Client: How does a small helical binder cover a surface where greasy and aromatic side chains lie among charged ones? My target is the addiction module toxin RelE from an unclassified Bacteroides.

Target: MIRRIIFHKHHFLEFYQNLDSEVQEKIEYVFYIIRNSEIIPSKFFKSLEGAEGLYEIRIQFSNNIFRIFCFFDEDHIVILLHGLQKKSQKLLKKEIIKAAYLRQEYYREKGIKKS

Starting minibinder, 75 residues: MEKISEEFKKAMEEFADKYLKKKKSDEDFARVLSFPLRFYVLFYRKIERTGNYEELDGYQDFYEEFLEILRARRR

Modelled complex:
Amino acid sequence: MIRRIIFHKHHFLEFYQNLDSEVQEKIEYVFYIIRNSEIIPSKFFKSLEGAEGLYEIRIQFSNNIFRIFCFFDEDHIVILLHGLQKKSQKLLKKEIIKAAYLRQEYYREKGIKKS
Amino acid sequence: MEKISEEFKKAMEEFADKYLKKKKSDEDFARVLSFPLRFYVLFYRKIERTGNYEELDGYQDFYEEFLEILRARRR
């Protein structure tokens, strides 16, 4: 593996447990790609405009799109924040704000701000 | 908690040996990879109810070890 995926608290797991098994399997396929591929295809992994350092993992299954927000703590560690199935831009903006808050929480608890 | 971890390790190795004897497509292997995270969710729910949140760190390491066992045995 060239990247690790680490879950910040329970938020992603809570999202993941409510998904159909076929969606869960697609998510695991994309996670496998993220862990092992030098270049992550942009259809699975995009930076978020207007939210410096935040990324979204995109999973498409049938007519549904699922988004998982994350960031890099160090170059090869991917911290997962939370996930959602939403199509509204208004709701997406709100969820990006939540992801930024969760990132701050992660660093506060890790103590990295002191360095 | 170490006893549960050891029992899961033995079960994981037996599962990996049995399930990965034959070559797997990426899609079929992704199905196998969903098993560790499903166990992680079950333990998270138990920890959330008891309030022993610090036990979750041990499960992150266990989850990653399970993934590595599966990845190393893919042939």

Consultant: It must bury the oily patches while finding partners for the polar groups. Initially, binder helix 2 lies across target Phe7, Leu13, Tyr16, Glu28 and Tyr32, while helix 3 meets the target strand from Arg4 to Phe7. All structures and effects here are computed, and none is confirmed by experiment. Each trial puts replacements into the binder's best version so far, the parent sequence.

Client: Binder Tyr53 grazes target His10, Arg74 hydrogen-bonds to target Tyr32, and Phe66 and Arg75 have no lasting contact. Is Y53L/F66M/R74I/R75Q predicted to outperform the start?

Consultant: It is, and it becomes the parent sequence. Leu53 rests against target His10, while the other new residues make no steady contact. That packing may outweigh the lost hydrogen bond, but no replacement is isolated.

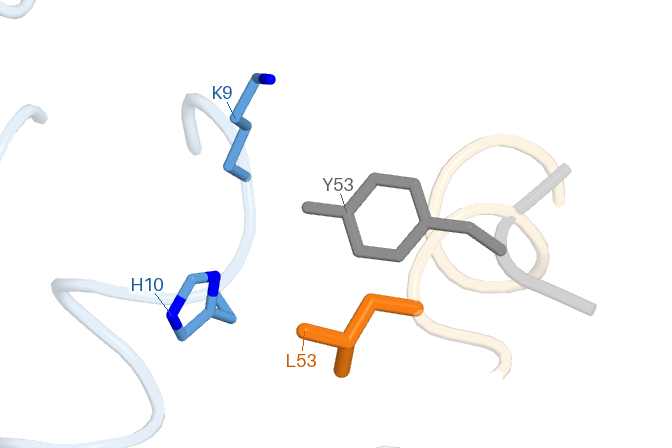
Y53L near target Lys9 and His10, with the old side chain gray, the new one orange and target residues blue. These views use one predicted model apiece and draw its polar contacts as dashes; the discussion ignores those that don't recur across predictions.

Client: Binder Leu37 now touches target Phe7, Phe12, Tyr16 and Phe31. True or false: L37T would boost predicted affinity.

Consultant: True, it goes up, and Thr37 is carried forward. It keeps contact with target Tyr16 and hydrogen-bonds to target Glu28. Satisfying that carboxylate is plausibly worth more than leucine's wider hydrophobic reach.

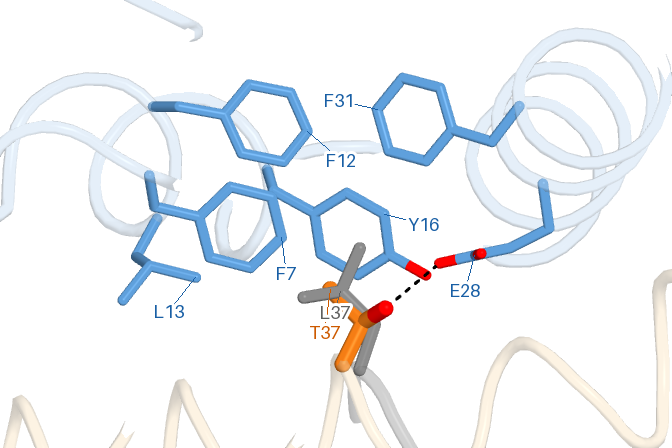
L37T among target Phe7, Phe12, Leu13, Tyr16, Glu28 and Phe31.

Client: Binder Ser34 meets target Glu28, Lys46 is free, and Leu56 lies against target Lys9, His10 and Leu13. Gln60 touches target Ile6 and hydrogen-bonds to the backbone of Ile5 and Phe7. Before I order S34A/K46S/L56F/Q60A, does it hurt binding?

Consultant: Yes, predicted binding suffers badly, and the binder shifts. Ala34 and Ala60 only brush the target, and Ser46 and Phe56 have no steady partner. Alanine's side chain cannot hydrogen-bond to the strand, a likely part of the loss.

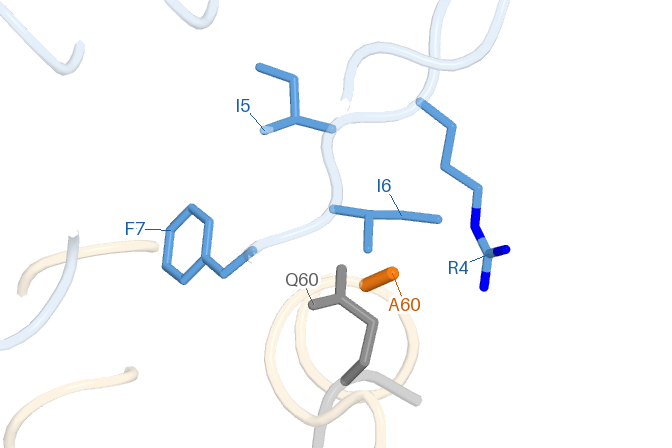
Q60A beside target Arg4, Ile5, Ile6 and Phe7.

Client: Binder Arg38 hydrogen-bonds to target Gln24, and Tyr44 covers target His10, Leu13 and Glu14. Does R38L/Y44V improve complementarity?

Consultant: No, modelled binding worsens. Leu38 finds target Tyr16 but gives up the hydrogen bond, and Val44 reaches only target His10. Binder Leu53 and Leu56 also lose packing, so the tyrosine ring may support this whole corner.

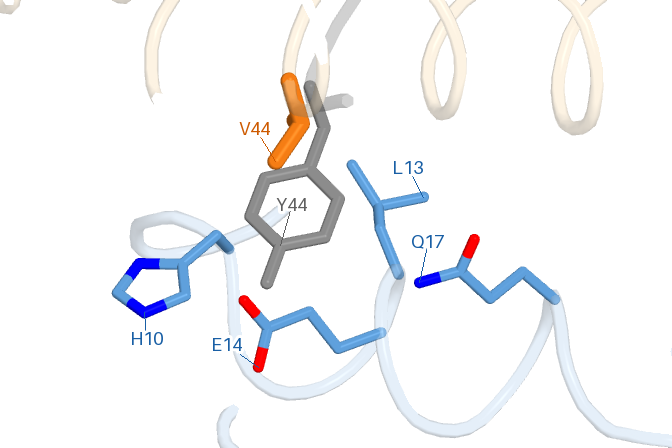
Y44V facing target His10, Leu13, Glu14 and Gln17.

Client: Binder Arg45 skims target Gln17, Leu56 contacts target Lys9, His10 and Leu13, and Leu67 leans on target Arg35. Is it correct that R45L/L56I/L67E outperforms the parent sequence?

Consultant: Incorrect; it is predicted to fall far short, with no reliable placement on the target. Altering both leucines may disturb helix 3's fit, but there are no trustworthy contacts to check.

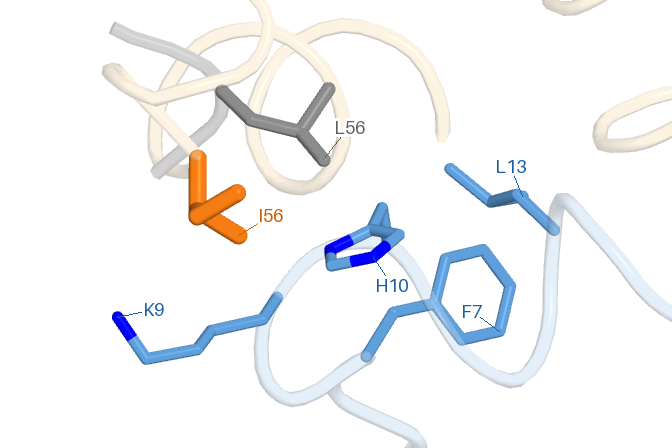
L56I, laid onto the earlier design's pose, near target Phe7, Lys9, His10 and Leu13.

Client: Binder Tyr40 covers target Phe7 and Leu13, and Leu53 touches target His10. Tyr63 meets target Phe7 and hydrogen-bonds to target Arg35. True or false: Y40E/L53T/Y63M raises affinity.

Consultant: False; expected affinity drops sharply, and no convincing complex forms. Putting a carboxylate against a hydrophobic patch is a likely cost, though the other replacements may contribute.

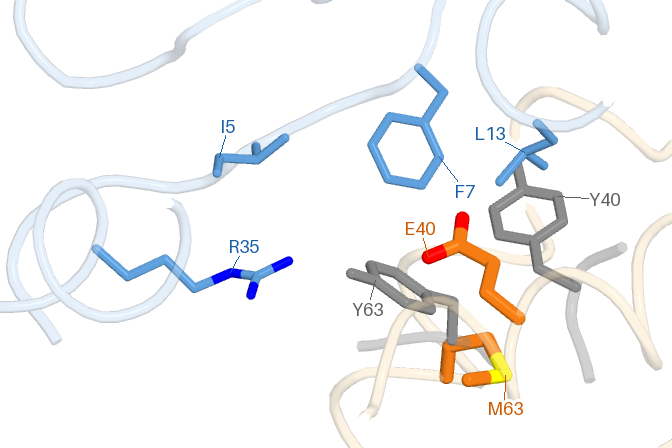
Y40E and Y63M with target Ile5, Phe7, Leu13 and Arg35.

Client: Binder Arg31 forms a salt bridge with target Glu25. Arg45 grazes target Gln17, and Glu64 grazes target Arg4 and Ile5. Would ordering R31K/R45Q/E64G cost me binding?

Consultant: No, it is essentially neutral in the prediction, and the parent sequence stays. Lys31 touches target Glu25 without the bridge, Gly64 makes no contact, and binder Gln60 loses its bond to target Ile5. A new hydrogen bond from Gln45 to target Gln17 may compensate.

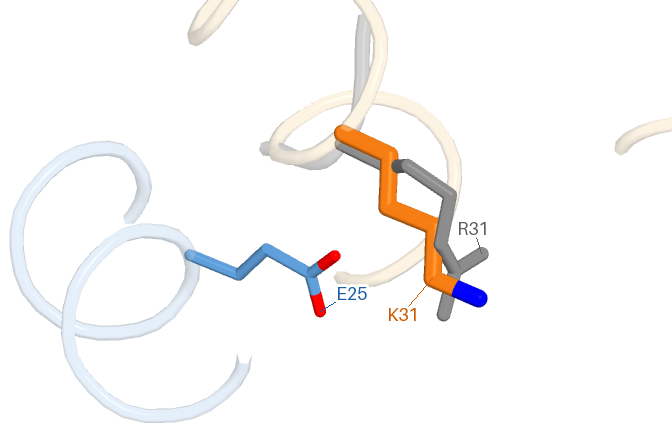
R31K beside target Glu25.

Client: Binder Ala30 sits against target Glu28 and Tyr29, Leu33 against target Tyr32, and Leu67 against target Arg35, while Gln60 bonds to the strand. Does A30K/L33I/Q60L/L67N improve the fit?

Consultant: No, computed binding is far worse. Each new residue still touches the target, but Leu60 only packs against target Ile6, having no polar group for the backbone. Binder Arg31 also loses its salt bridge, perhaps because the longer Lys30 crowds that region.

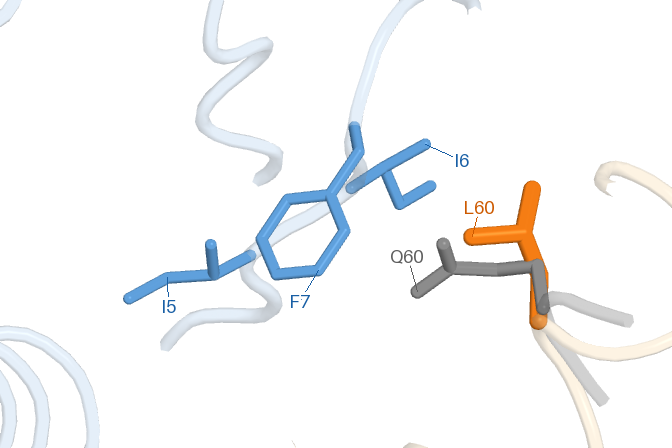
Q60L against target Ile5, Ile6 and Phe7.

Client: Binder Ser34 contacts target Glu28, Tyr40 contacts target Phe7 and Leu13, and Ile69 has no target partner. Does S34V/Y40M/I69D outperform the parent sequence?

Consultant: It does in the prediction, and all three are kept. Val34 spans target Gln24, Glu25 and Glu28, Met40 retains tyrosine's partners, and Asp69 stays clear. Polar side chains have hydrocarbon stems, and valine may exploit them, although the credit cannot be divided.

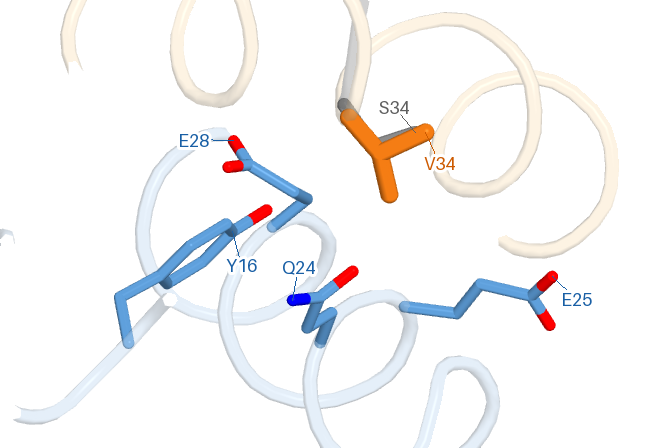
S34V among target Tyr16, Gln24, Glu25 and Glu28.

Client: Binder Gln60 now hydrogen-bonds to the backbone of target Ile5 and touches Ile6. True or false: Q60S alone boosts affinity.

Consultant: False; predicted affinity falls steeply. Ser60 bonds to the backbone of target Phe7, but the Ile6 packing goes, as does binder Glu64's salt bridge to target Arg4. Serine may be too short to reach the strand without disturbing its neighbours.

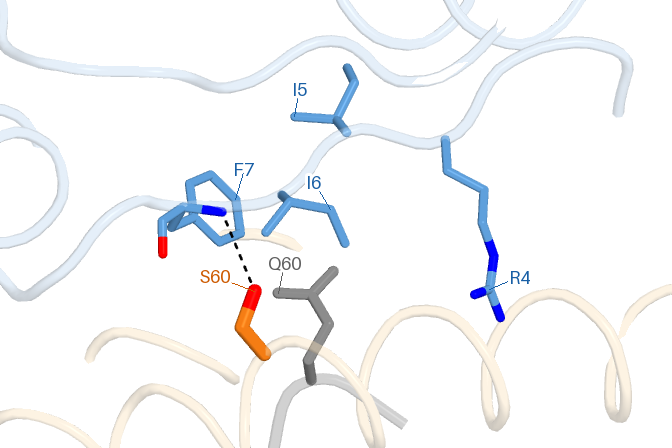
Q60S beside target Arg4, Ile5, Ile6 and Phe7.

Client: Before I order Q60A, at that same glutamine against target Ile5 and Ile6, does it hurt?

Consultant: Yes, modelled binding suffers severely, and the binder finds no dependable position. Alongside the serine and leucine variants, this suggests the position needs both length and a polar tip.

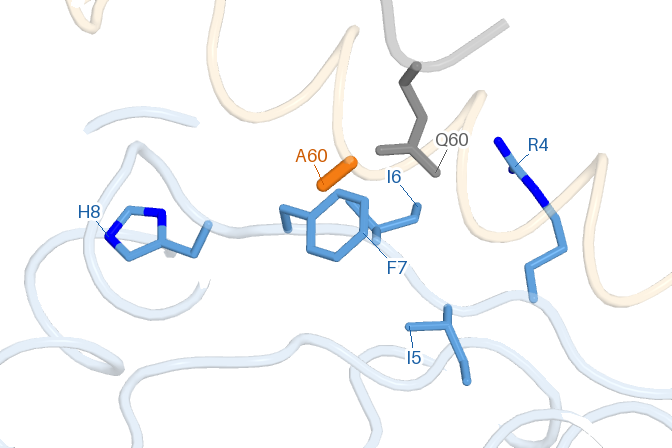
Q60A, laid onto the earlier design's pose, along target Arg4 to His8.

Client: Binder Leu33 touches target Glu28 and Tyr32, Met40 touches target Phe7 and Leu13, and Glu64 pairs with target Arg4. Does L33A/M40F/E64D improve complementarity?

Consultant: No, predicted binding worsens. Phe40 and Asp64 keep those partners, but Ala33 no longer reaches target Tyr32, and binder Leu56 and Leu67 lose packing. New polar contacts elsewhere apparently fail to repay the looser fit.

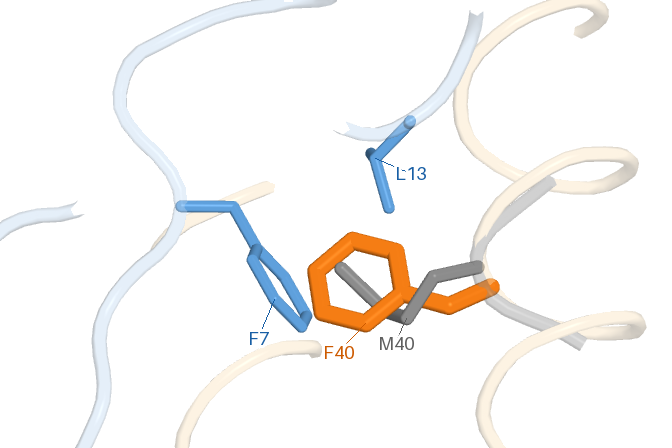
M40F against target Phe7 and Leu13.

Client: Binder Glu27 brushes target Tyr29, and Arg31 bridges to target Glu25. Is it right that E27L/R31H beats the parent sequence?

Consultant: No, it is predicted to underperform by a wide margin. Neither new residue holds a contact, and binder Asp26 and Ala30 leave target Tyr29. Histidine is shorter than arginine and mostly uncharged, which may release this end of the helix.

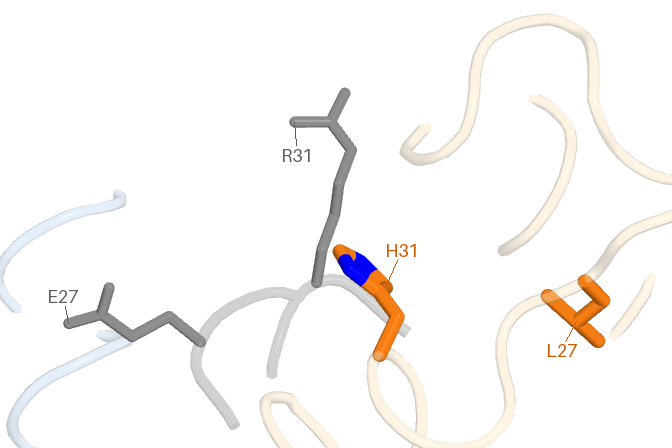
R31H and E27L, with the old binder laid onto the new pose and no target residue near enough to draw.

Client: Binder Arg31 pairs with target Glu25, Met40 covers target Phe7 and Leu13, and Asp61 just reaches target Arg4. True or false: R31K/M40I/D61N raises affinity.

Consultant: False; computed affinity goes down. Lys31 touches target Glu25 without a salt bridge, Ile40 keeps methionine's partners, and Asn61 loses contact. Weaker charge attraction or isoleucine's stiffer shape could be responsible.

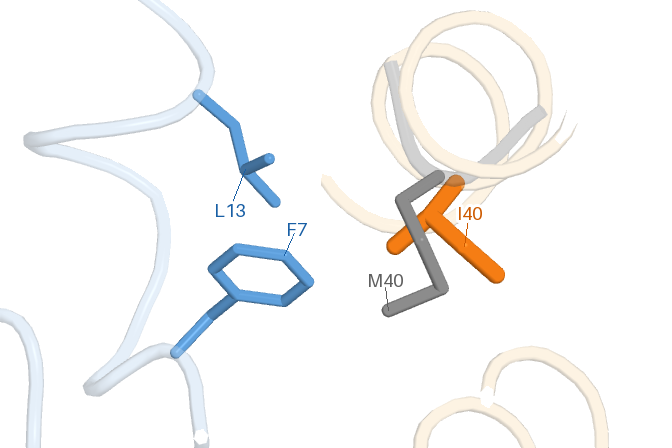
M40I facing target Phe7 and Leu13.

Client: Binder Asp26 lies against target Tyr29, and Arg31 still bridges to target Glu25. Would D26P/R31K hurt binding if I ordered it?

Consultant: No, it is predicted to help, and both join the parent sequence. Pro26 touches target Tyr29 and Tyr32, and here Lys31 makes the salt bridge. Proline suits the start of a helix and packs well on aromatic rings. Since earlier variants with Lys31 brought no gain, proline is the likelier contributor, though it is not tested alone.

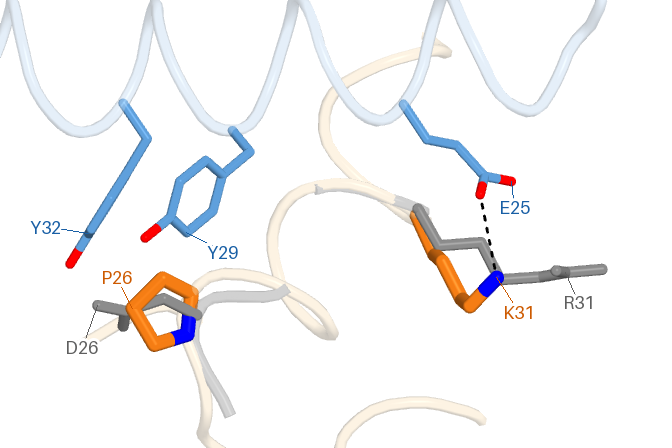
D26P and R31K with target Glu25, Tyr29 and Tyr32.

Client: Binder Phe29 touches target Tyr32, while Thr37 touches target Tyr16 and hydrogen-bonds to target Glu28. Does F29L/T37I improve complementarity?

Consultant: No, expected binding worsens. Leu29 keeps target Tyr32, and Ile37 reaches target Phe7, Phe12, Leu13 and Tyr16 but cannot bond to Glu28. As with leucine at 37, broader hydrophobic contact seems a poor trade for the hydroxyl, although F29L may share the blame.

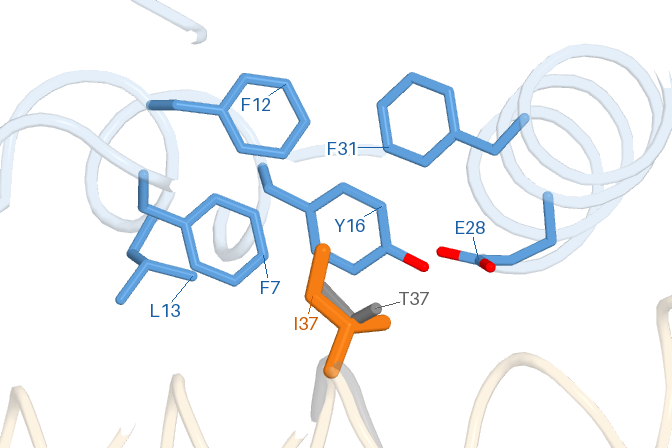
T37I among target Phe7, Phe12, Leu13, Tyr16, Glu28 and Phe31.

Client: Binder Leu33 meets target Glu28 and Tyr32. Along the target strand, Gln60 bonds to the backbone, Tyr63 touches Phe7 and Glu64 pairs with Arg4. Does L33F/Q60L/Y63E/E64A outperform the parent sequence?

Consultant: No, it is predicted to do far worse, with no credible bound arrangement. Removing the strand's hydrogen-bonding, aromatic and charged partners together probably unseats helix 3, and the effect of Phe33 cannot be separated.

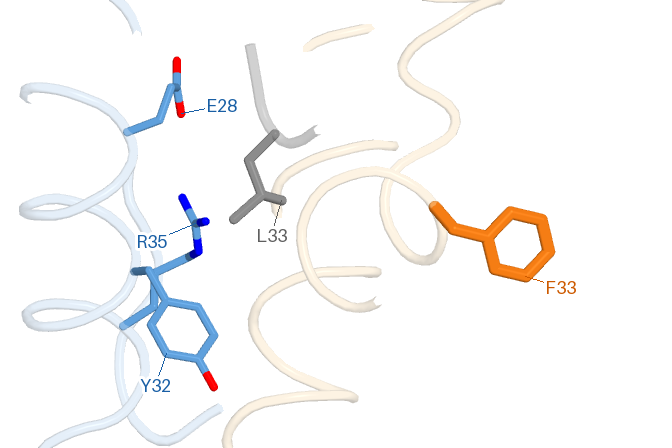
L33F, laid onto the earlier design's pose, near target Glu28, Tyr32 and Arg35.

Client: Which design comes out best?

Consultant: The one carrying D26P/R31K/S34V/L37T/Y40M/Y53L/F66M/I69D/R74I/R75Q. It has a confidently modelled interface and is predicted to bind far better than the start.

Its sequence is: MEKISEEFKKAMEEFADKYLKKKKSPEDFAKVLVFPTRFMVLFYRKIERTGNLEELDGYQDFYEEMLEDLRARIQ

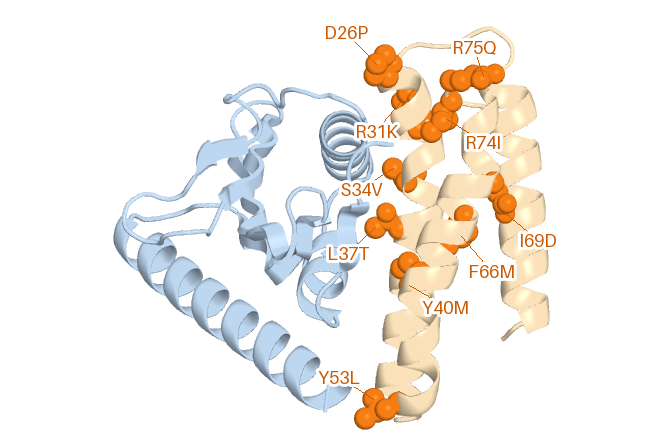
The whole final complex, with the target pale blue, the binder pale orange and side chains that differ from the start as orange spheres.

Client: So what does this target want from a binder?

Consultant: The predictions favor two precisely placed polar residues, each supported by single replacements: binder Gln60, reaching the backbone of target Ile5 and Phe7, and binder Thr37, offering a hydroxyl to target Glu28.

The remaining preferences come from grouped replacements and are less certain. They favor nonpolar cover from binder Met40, Tyr44 and Tyr63 over target Phe7, His10 and Leu13, and from Pro26, Phe29 and Leu33 around target Tyr29 and Tyr32. Small Ala30 and Val34 suit the target helix around Glu25 and Glu28, and leucines at binder 56 and 67 seem worth keeping. At the edges, a long positive side chain at binder 31 complements target Glu25, and Glu64 complements target Arg4.

The predictions argue against replacing Gln60, trading Thr37 for a larger hydrophobe, shrinking Leu33 or Tyr44, and putting acids against target Phe7.